# Fitting a minibinder to an ESAT-6-like protein

The surface to be covered is long and mostly helical, with aliphatic and aromatic side chains interspersed with charged ones. It belongs to an ESAT-6-like protein from Bacillales, possibly just one domain of it.

Target: MAIEGISISLGEVSKTAGTIRTLNNSLSDRLDQIMKAMNDLESTWSSDASTTIRNKFNSLSPRFKEYYQVVDSYASFLDTTVTNYDTAETQINNNASAFK

Starting 94-residue binder: GRDDRRDRRDRRRELKLFDRRIRDEFLKRGKAFRSSFSFELEELVIDFERYRRKKRDRHDRDDREEKDKIKRQFRKLFRALRRIFEKMRIKFRR

This is the structural model for those sequences.
């Protein structure tokens, strides 16, 4: 009989949360770099096409911010979940240890 | 003893149910958002390629280098976004 559901390792969850947060911050930094590069190009890149491309990027920027918040909220949820589980395990172990 | 084992089991169950509920919601929203976002990023890359080809006659090398730099940064952004969603999907497969 197959096991239903996903086996969860607190170590893997914590590592994944850290990786997701690092990638999310790198994504935000790269967005800033693209915005700077497009602004630097603006004075030397004058055409309807360059304006159209810049406008498309500007319309994506708020969606990047929305996306960043969703991903960050998920990473924060994972961190909180691990912390709450560790707290419960520590309390259980402390109660057992107090019974030396 | 028995209360300690039950508390630990109940906490693990609560954690799994809570994580599953939130994971399903984020994966649902993330999947729909990622698909739409990936399409718009691809359209932006295509527009950069079309624009670069149309401006070939101007022979402005500095403009071409900056356009290529911007295109490379968008590709790096797209790759980073995919890695985030793959990490999320791998950890919570069903």
């Amino acid at each position: 009989m197959a096991i239903e559901g996903i086996s969860i390792s607190l170590g893997e969850v914590s590592k994944t949360a850290g990786t997701i947060r690092t990638l999310n911050n790198s994504l935000s930094d790269r967005l800033d770099q693209i915005m700077k590069a497009m602004n630097d190009l603006e004075s030397t890149w004058s055409s309807d096409a360059s304006t159209t491309i810049r406008n498309k990027f500007n319309s994506l920027s708020p969606r990047f911010k929305e996306y960043y918040q969703v991903v960050d909220s998920y990473a924060s949820f994972l961190d909180t979940t691990v912390t709450n589980y560790d707290t419960a395990e520590t309390q259980i172990n402390n109660n057992a240890s107090a019974f030396k | 003893g028995r209360d300690d084992r039950r508390d630990r089991r109940d906490r693990r169950r609560e954690l799994k149910l809570f994580d599953r509920r939130i994971r399903d919601e984020f994966l649902k929203r993330g999947k729909a958002f990622r698909s739409s976002f990936s399409f718009e990023l691809e359209e932006l890359v295509i527009d950069f390629e079309r624009y670069r080809r149309k401006k070939r006659d101007r022979h402005d090398r500095d403009d071409r280098e900056e356009k290529d730099k911007i295109k490379r940064q968008f590709r790096k952004l797209f790759r980073a976004l995919r890695r985030i969603f793959e990490k999320m999907r791998i950890k919570f497969r069903r």

All structures here are computed, and every verdict on binding reflects a predicted score, not a measurement. Each trial makes substitutions in the best binder so far, called the incumbent.

## Leu15 to Tyr, Gln73 to Met, Phe92 to Ser

The starting binder cannot be placed reliably, so its contacts are unknown. What happens when helix 1, helix 3 and the tail change together?

The variant comes out behind in the prediction. It too lacks a dependable pose, leaving no contacts to explain why.

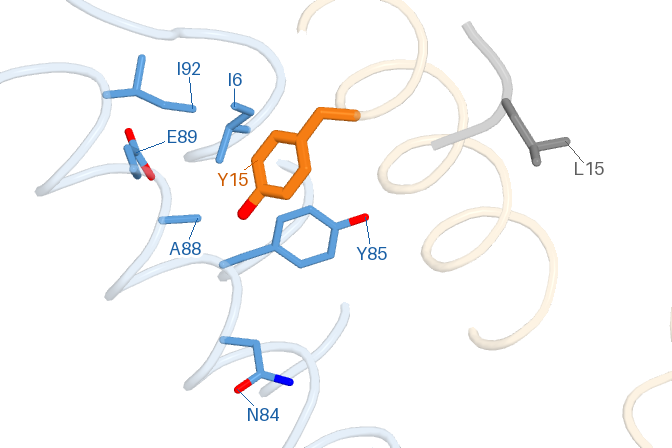
Leu15 to Tyr, old binder overlaid on the new pose, with the old side chain gray, the new orange, and target residues including Tyr85 blue. Each close-up shows one of several predicted models, with close polar atoms joined by dashes; only those that persist from model to model count as bonds in the text.

## Phe33 to Ile

Phe33, in helix 2, has no established partners. How does a smaller, branched side chain fare?

It is predicted to bind better and is carried forward. A credible pose appears, with Ile33 against target Glu66, Tyr67 and Val70. Isoleucine may fit where the ring is too bulky.

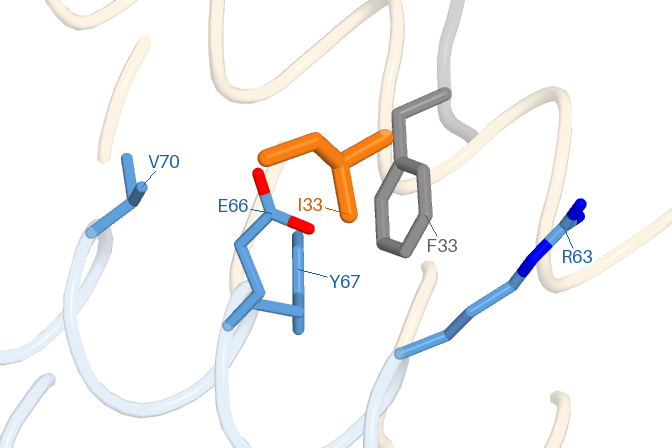
Phe33 to Ile beside target Glu66, Tyr67 and Val70.

## Leu41 to Val

Binder Leu41, in helix 2, just grazes target Leu60. What does shortening it do?

The substitution is computed to be unfavorable, and the pose becomes uncertain. Valine's shorter reach and lower helix propensity could both contribute.

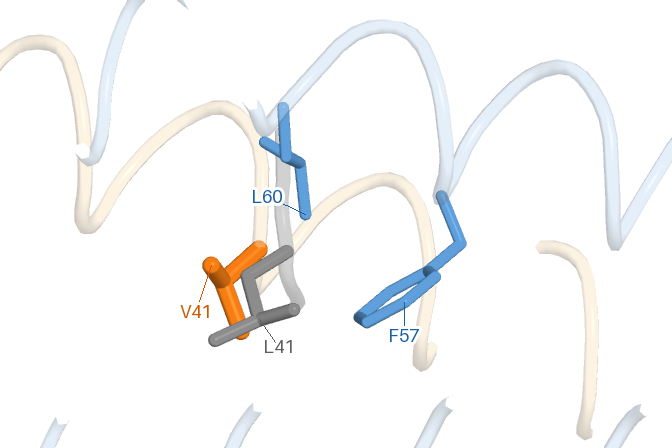
Leu41 to Val near target Phe57 and Leu60.

## Asp19 to Phe, Gly30 to Met, Arg93 to Lys

Loop residue Asp19 touches target Phe77, Gly30 in helix 2 brushes target Tyr67 and Val70, and Arg93 has no lasting partner. Does more hydrophobic surface matter?

The trio is predicted to be tolerated, without gain, so the incumbent stays. Phe19 adds target Thr81, Met30 adds target Val71, and Lys93 remains free. Losing the contacts of binder Phe48 and Phe92 with target Ile53 and Thr16 may offset these additions.

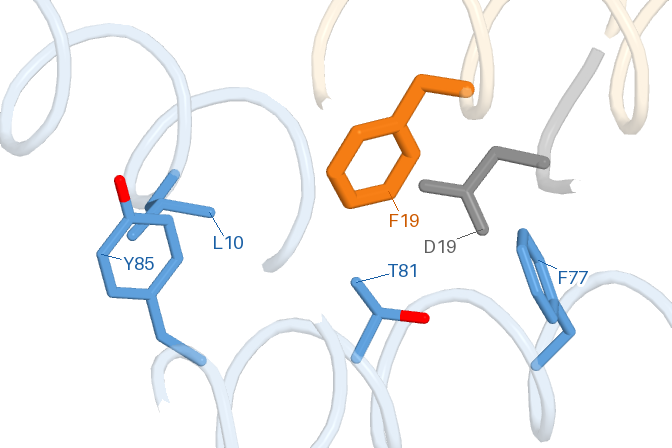
Asp19 to Phe near target Phe77 and Thr81.

## Glu40 to Arg

Glu40, in helix 2, lies against target Leu60 and forms a salt bridge with target Arg63. What follows from reversing its charge?

Predicted binding is far worse, and no reliable pose remains. An attraction to Arg63 has probably become a repulsion.

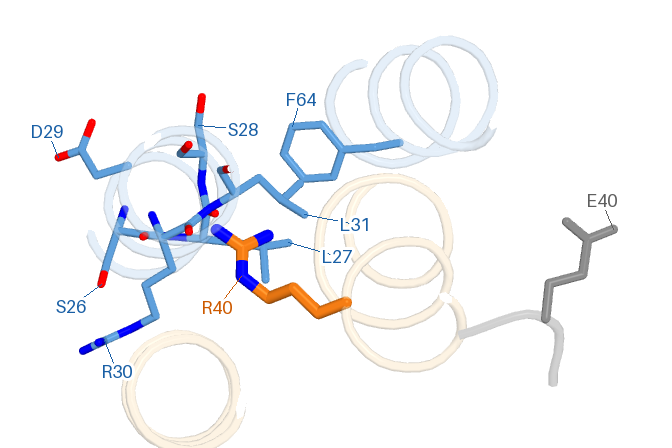
Glu40 to Arg, overlaid on the earlier pose, with target residues including Arg30 and Phe64.

## Glu66 to Tyr

Binder Glu66, in helix 3, touches target Leu41 and sits near the similarly charged target Asp40. How does an uncharged ring compare?

It is far inferior by the score, and the binder's placement becomes doubtful. Any relief from repulsion may be outweighed by the ring's bulk or the loss of the carboxylate.

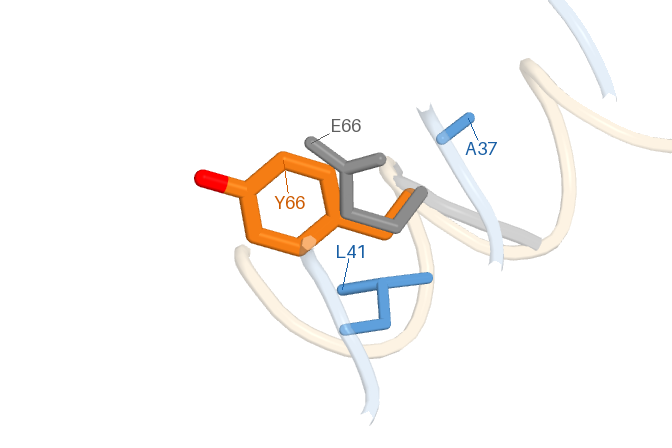
Glu66 to Tyr near target Ala37 and Leu41.

## Ile22 to Met, Ile84 to Phe

Ile22 in helix 2 meets target Phe77, while Ile84 in helix 3 nestles among target Leu23, Leu27 and Val71. Do other hydrophobic shapes suit these sites?

The pair is predicted to be very damaging and leaves no trustworthy pose. Crowding by Phe84 is plausible, but neither substitution is tested alone.

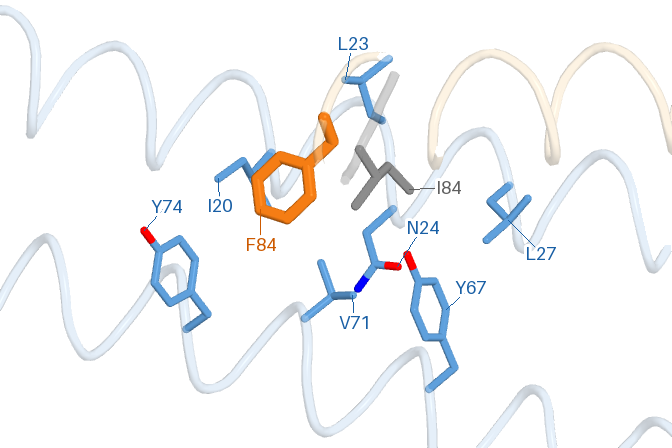
Ile84 to Phe, overlaid on the earlier pose, among target Leu23, Leu27 and Val71.

## Arg2 to Ala, Arg23 to His, Phe37 to Leu

Arg2 makes no regular contact. In helix 2, Arg23 hydrogen-bonds to target Tyr74 and touches Phe77, while Phe37 rests on target Leu60 and Phe64. What if all three shrink?

This design comes out far ahead in the prediction and becomes the incumbent. Ala2 stays free, His23 keeps the same partners, and Leu37 meets target Arg63, Phe64 and Tyr67. Binder Leu41 and Leu77 now also reach Phe64, and Gln73 hydrogen-bonds to target Arg30. The helices may seat more snugly, though no single substitution can be credited.

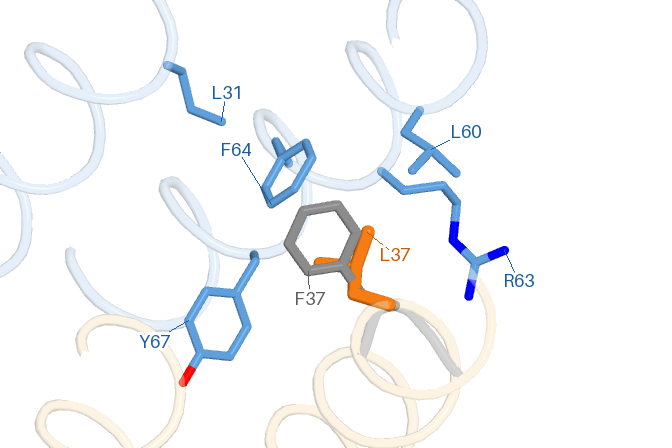
Phe37 to Leu among target Arg63, Phe64 and Tyr67.

## Asp19 to Met, Leu41 to Ile, Arg83 to Trp

Asp19 skims target Phe77, binder Leu41 contacts target Leu60 and Phe64, and Arg83 in helix 3 lies on target Leu23. How do these nonpolar replacements fare?

Together they are computed to be strongly unfavorable. Met19 touches target Phe77 and Thr81, and Trp83 keeps Leu23, but Ile41 loses Leu60. As with valine, branching near the backbone may suit position 41 poorly.

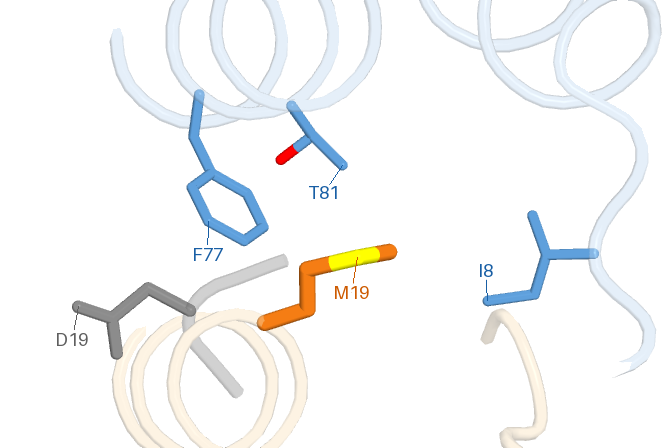
Asp19 to Met near target Ile8, Phe77 and Thr81.

## Arg11 to Gly, Leu44 to Ala

Arg11 in helix 1 has no steady partner, whereas Leu44 in helix 2 spans target Ile53, Lys56 and Phe57. What does trimming both do?

The variant falls far behind in the prediction. Ala44 retains only Phe57, and the pose shifts. Lost packing is a likely cause, although glycine may also loosen helix 1.

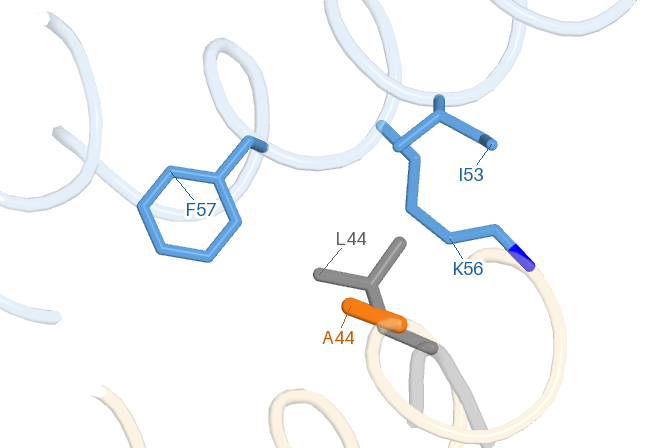
Leu44 to Ala beside target Ile53, Lys56 and Phe57.

## Arg11 to Val, Arg29 to Phe, Lys76 to Trp

Arg11 is free, Arg29 in helix 2 touches target Val70, and Lys76 in helix 3 lies against the equally positive target Arg30. What comes of making all three hydrophobic?

The result is predicted to bind far worse. Val11 reaches target Ala88, Phe29 keeps Val70, and Trp76 covers target Ser26, Leu27 and Arg30. Binder Leu77 loses target Phe64, but otherwise the contacts explain little.

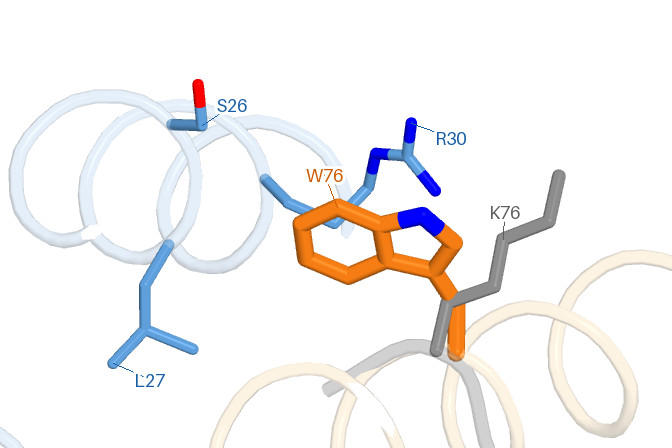
Lys76 to Trp beside target Ser26, Leu27 and Arg30.

## Leu41 to Met, Phe48 to Met, Met88 to Lys

In helix 2, Leu41 meets target Leu60 and Phe64, and Phe48 meets target Trp45 and Ile53. Met88 in helix 3 rests on target Tyr74, with a backbone hydrogen bond. How do two flexible chains and a charge compare?

By the score, they are greatly inferior. The pose moves, Met41 keeps only Phe64, Met48 only Ile53, and Lys88 disengages. Thinner hydrophobic packing at any of these sites could be responsible.

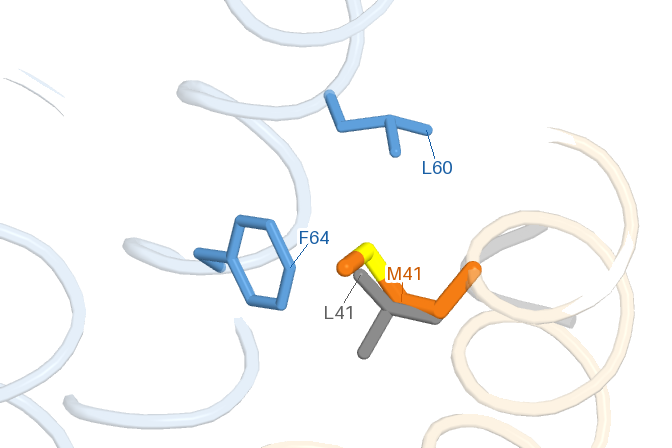
Leu41 to Met near target Leu60 and Phe64.

## Phe26 to Tyr, Leu77 to Arg

Phe26 in helix 2 contacts target Ser73, Tyr74 and Phe77, and Leu77 in helix 3 contacts target Leu31, Ile34 and Phe64. What does added polarity bring?

It is predicted to be highly damaging. In a shifted pose, Tyr26 loses Phe77, while Arg77 leaves Leu31 and Phe64, hydrogen-bonds to target Gln33 and approaches target Arg30. The new bond probably cannot repay lost packing and charge repulsion.

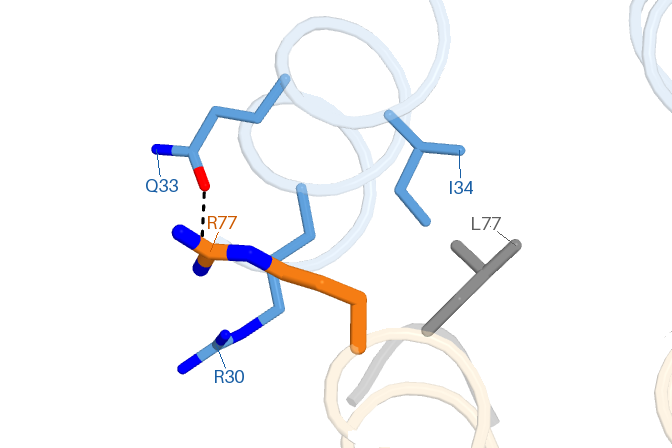
Leu77 to Arg, old binder overlaid on the new pose, near target Arg30, Gln33 and Ile34.

## Phe48 to Ile, Ala80 to Ile

Phe48 sits on target Trp45 and Ile53, while Ala80 in helix 3 scarcely reaches target Leu27. Does isoleucine suit both positions?

The pair is computed to be favorable and is carried forward. Ile48 keeps both partners, and Ile80 fills in against target Ser26, Leu27 and Arg30. That added packing may explain the gain, though the two effects are not separated.

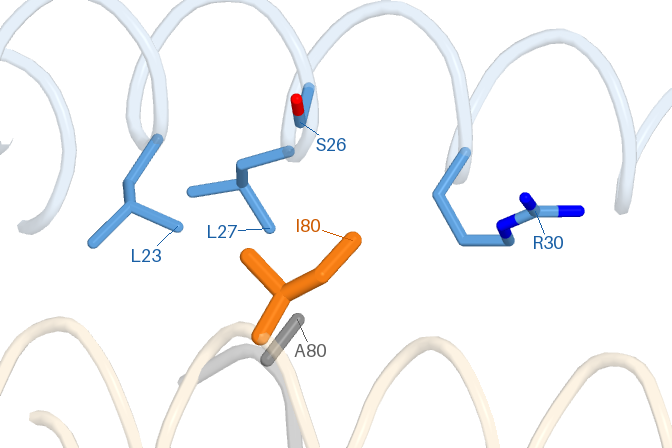
Ala80 to Ile beside target Ser26, Leu27 and Arg30.

## Ser36 to Glu, Gln73 to His

Ser36 in helix 2 hydrogen-bonds to target Arg63, and Gln73 in helix 3 bonds to target Arg30 and touches Ile34. Can other polar groups serve these arginines?

The prediction puts this variant far behind. The binder adopts a different pose in which neither new residue holds a contact. Glutamate's complementary charge apparently does not guarantee suitable geometry.

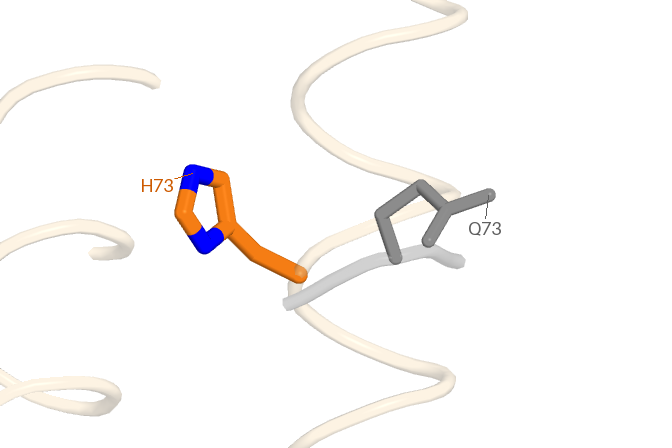
Gln73 to His, old binder overlaid on the new pose, with no target residue near enough to draw.

## Tyr51 to Ile, Gln73 to Leu

Loop residue Tyr51 touches target Trp45 and Ala49 and hydrogen-bonds to Ser46, while Gln73 bonds to target Arg30. What if both lose their polar groups?

The score is about level, and the incumbent stays. Ile51 contacts target Trp45, Ala49, Ser50 and Ile53, and Leu73 contacts target Arg30, Gln33 and Ile34. Broader packing may compensate for the missing bonds.

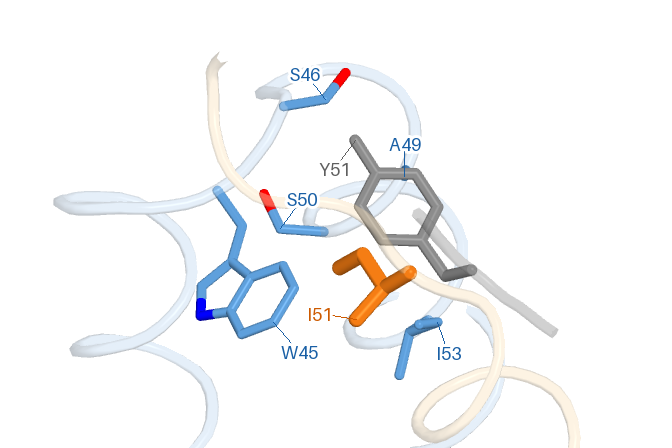
Tyr51 to Ile near target Trp45, Ser46 and Ile53.

## Tyr51 to Ile

With Gln73 retained, what does replacing Tyr51 alone do beside target Trp45, Ser46 and Ala49?

It is predicted to be tolerated, with no advantage, and is not kept. Ile51 again trades the Ser46 bond for target Ser50 and Ile53. Comparing the two trials suggests that leucine at 73 is also roughly neutral.

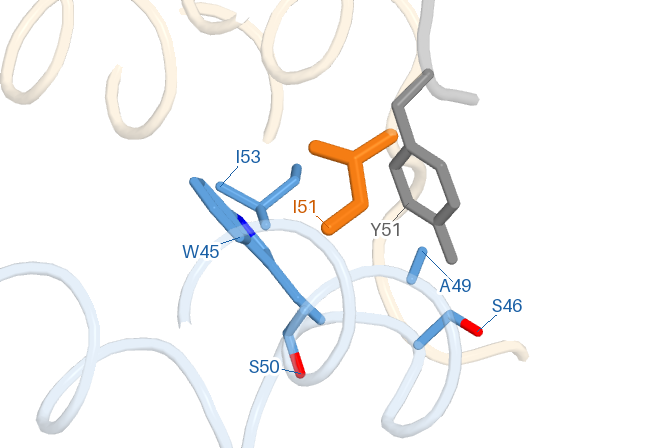
Tyr51 to Ile beside target Trp45, Ala49, Ser50 and Ile53.

## What this target wants

The best design combines Arg2 to Ala, Arg23 to His, Phe33 to Ile, Phe37 to Leu, Phe48 to Ile and Ala80 to Ile. It is predicted to bind far better than the start, with a confidently modelled interface.

Final binder: GADDRRDRRDRRRELKLFDRRIHDEFLKRGKAIRSSLSFELEELVIDIERYRRKKRDRHDRDDREEKDKIKRQFRKLFRILRRIFEKMRIKFRR

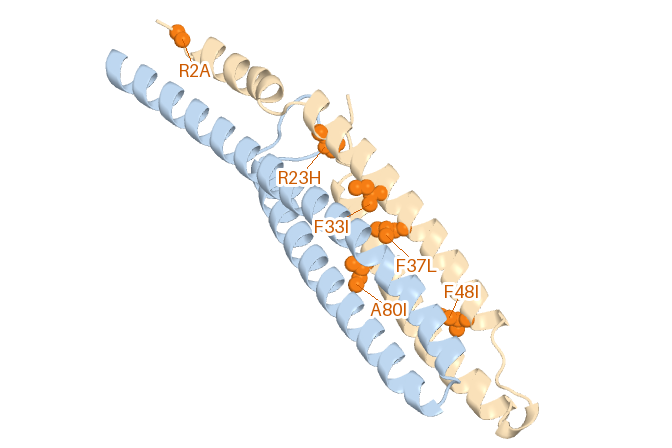
The final complex, target pale blue and binder pale orange, with side chains that differ from the start as orange spheres.

The predictions favor medium-sized aliphatic side chains along two binder helices. In helix 2, Ile33, Leu37, Leu41, Leu44 and Ile48 follow the target from Tyr67 past Phe64 and Phe57 to Trp45. In helix 3, Leu77, Ile80 and Ile84 cover target Ile34, Leu31, Leu27 and Leu23. Binder Ile22, Phe26 and Met88 extend the nonpolar surface over target Tyr74 and Phe77.

Among polar positions, the predictions favor keeping binder Glu40, paired with target Arg63, and binder Glu66, which hydrogen-bonds to target Thr44 and Trp45 in the final model. Binder positions 51 and 73 accept isoleucine and leucine, respectively.

They disfavor every replacement tried for binder Leu41. On evidence from combined substitutions only, they also disfavor shrinking Leu44, putting positive charge at 77 or 88, and adding large rings at 76, 83 or 84. Extra hydrophobic contacts seem to help predicted binding only when the central packing survives.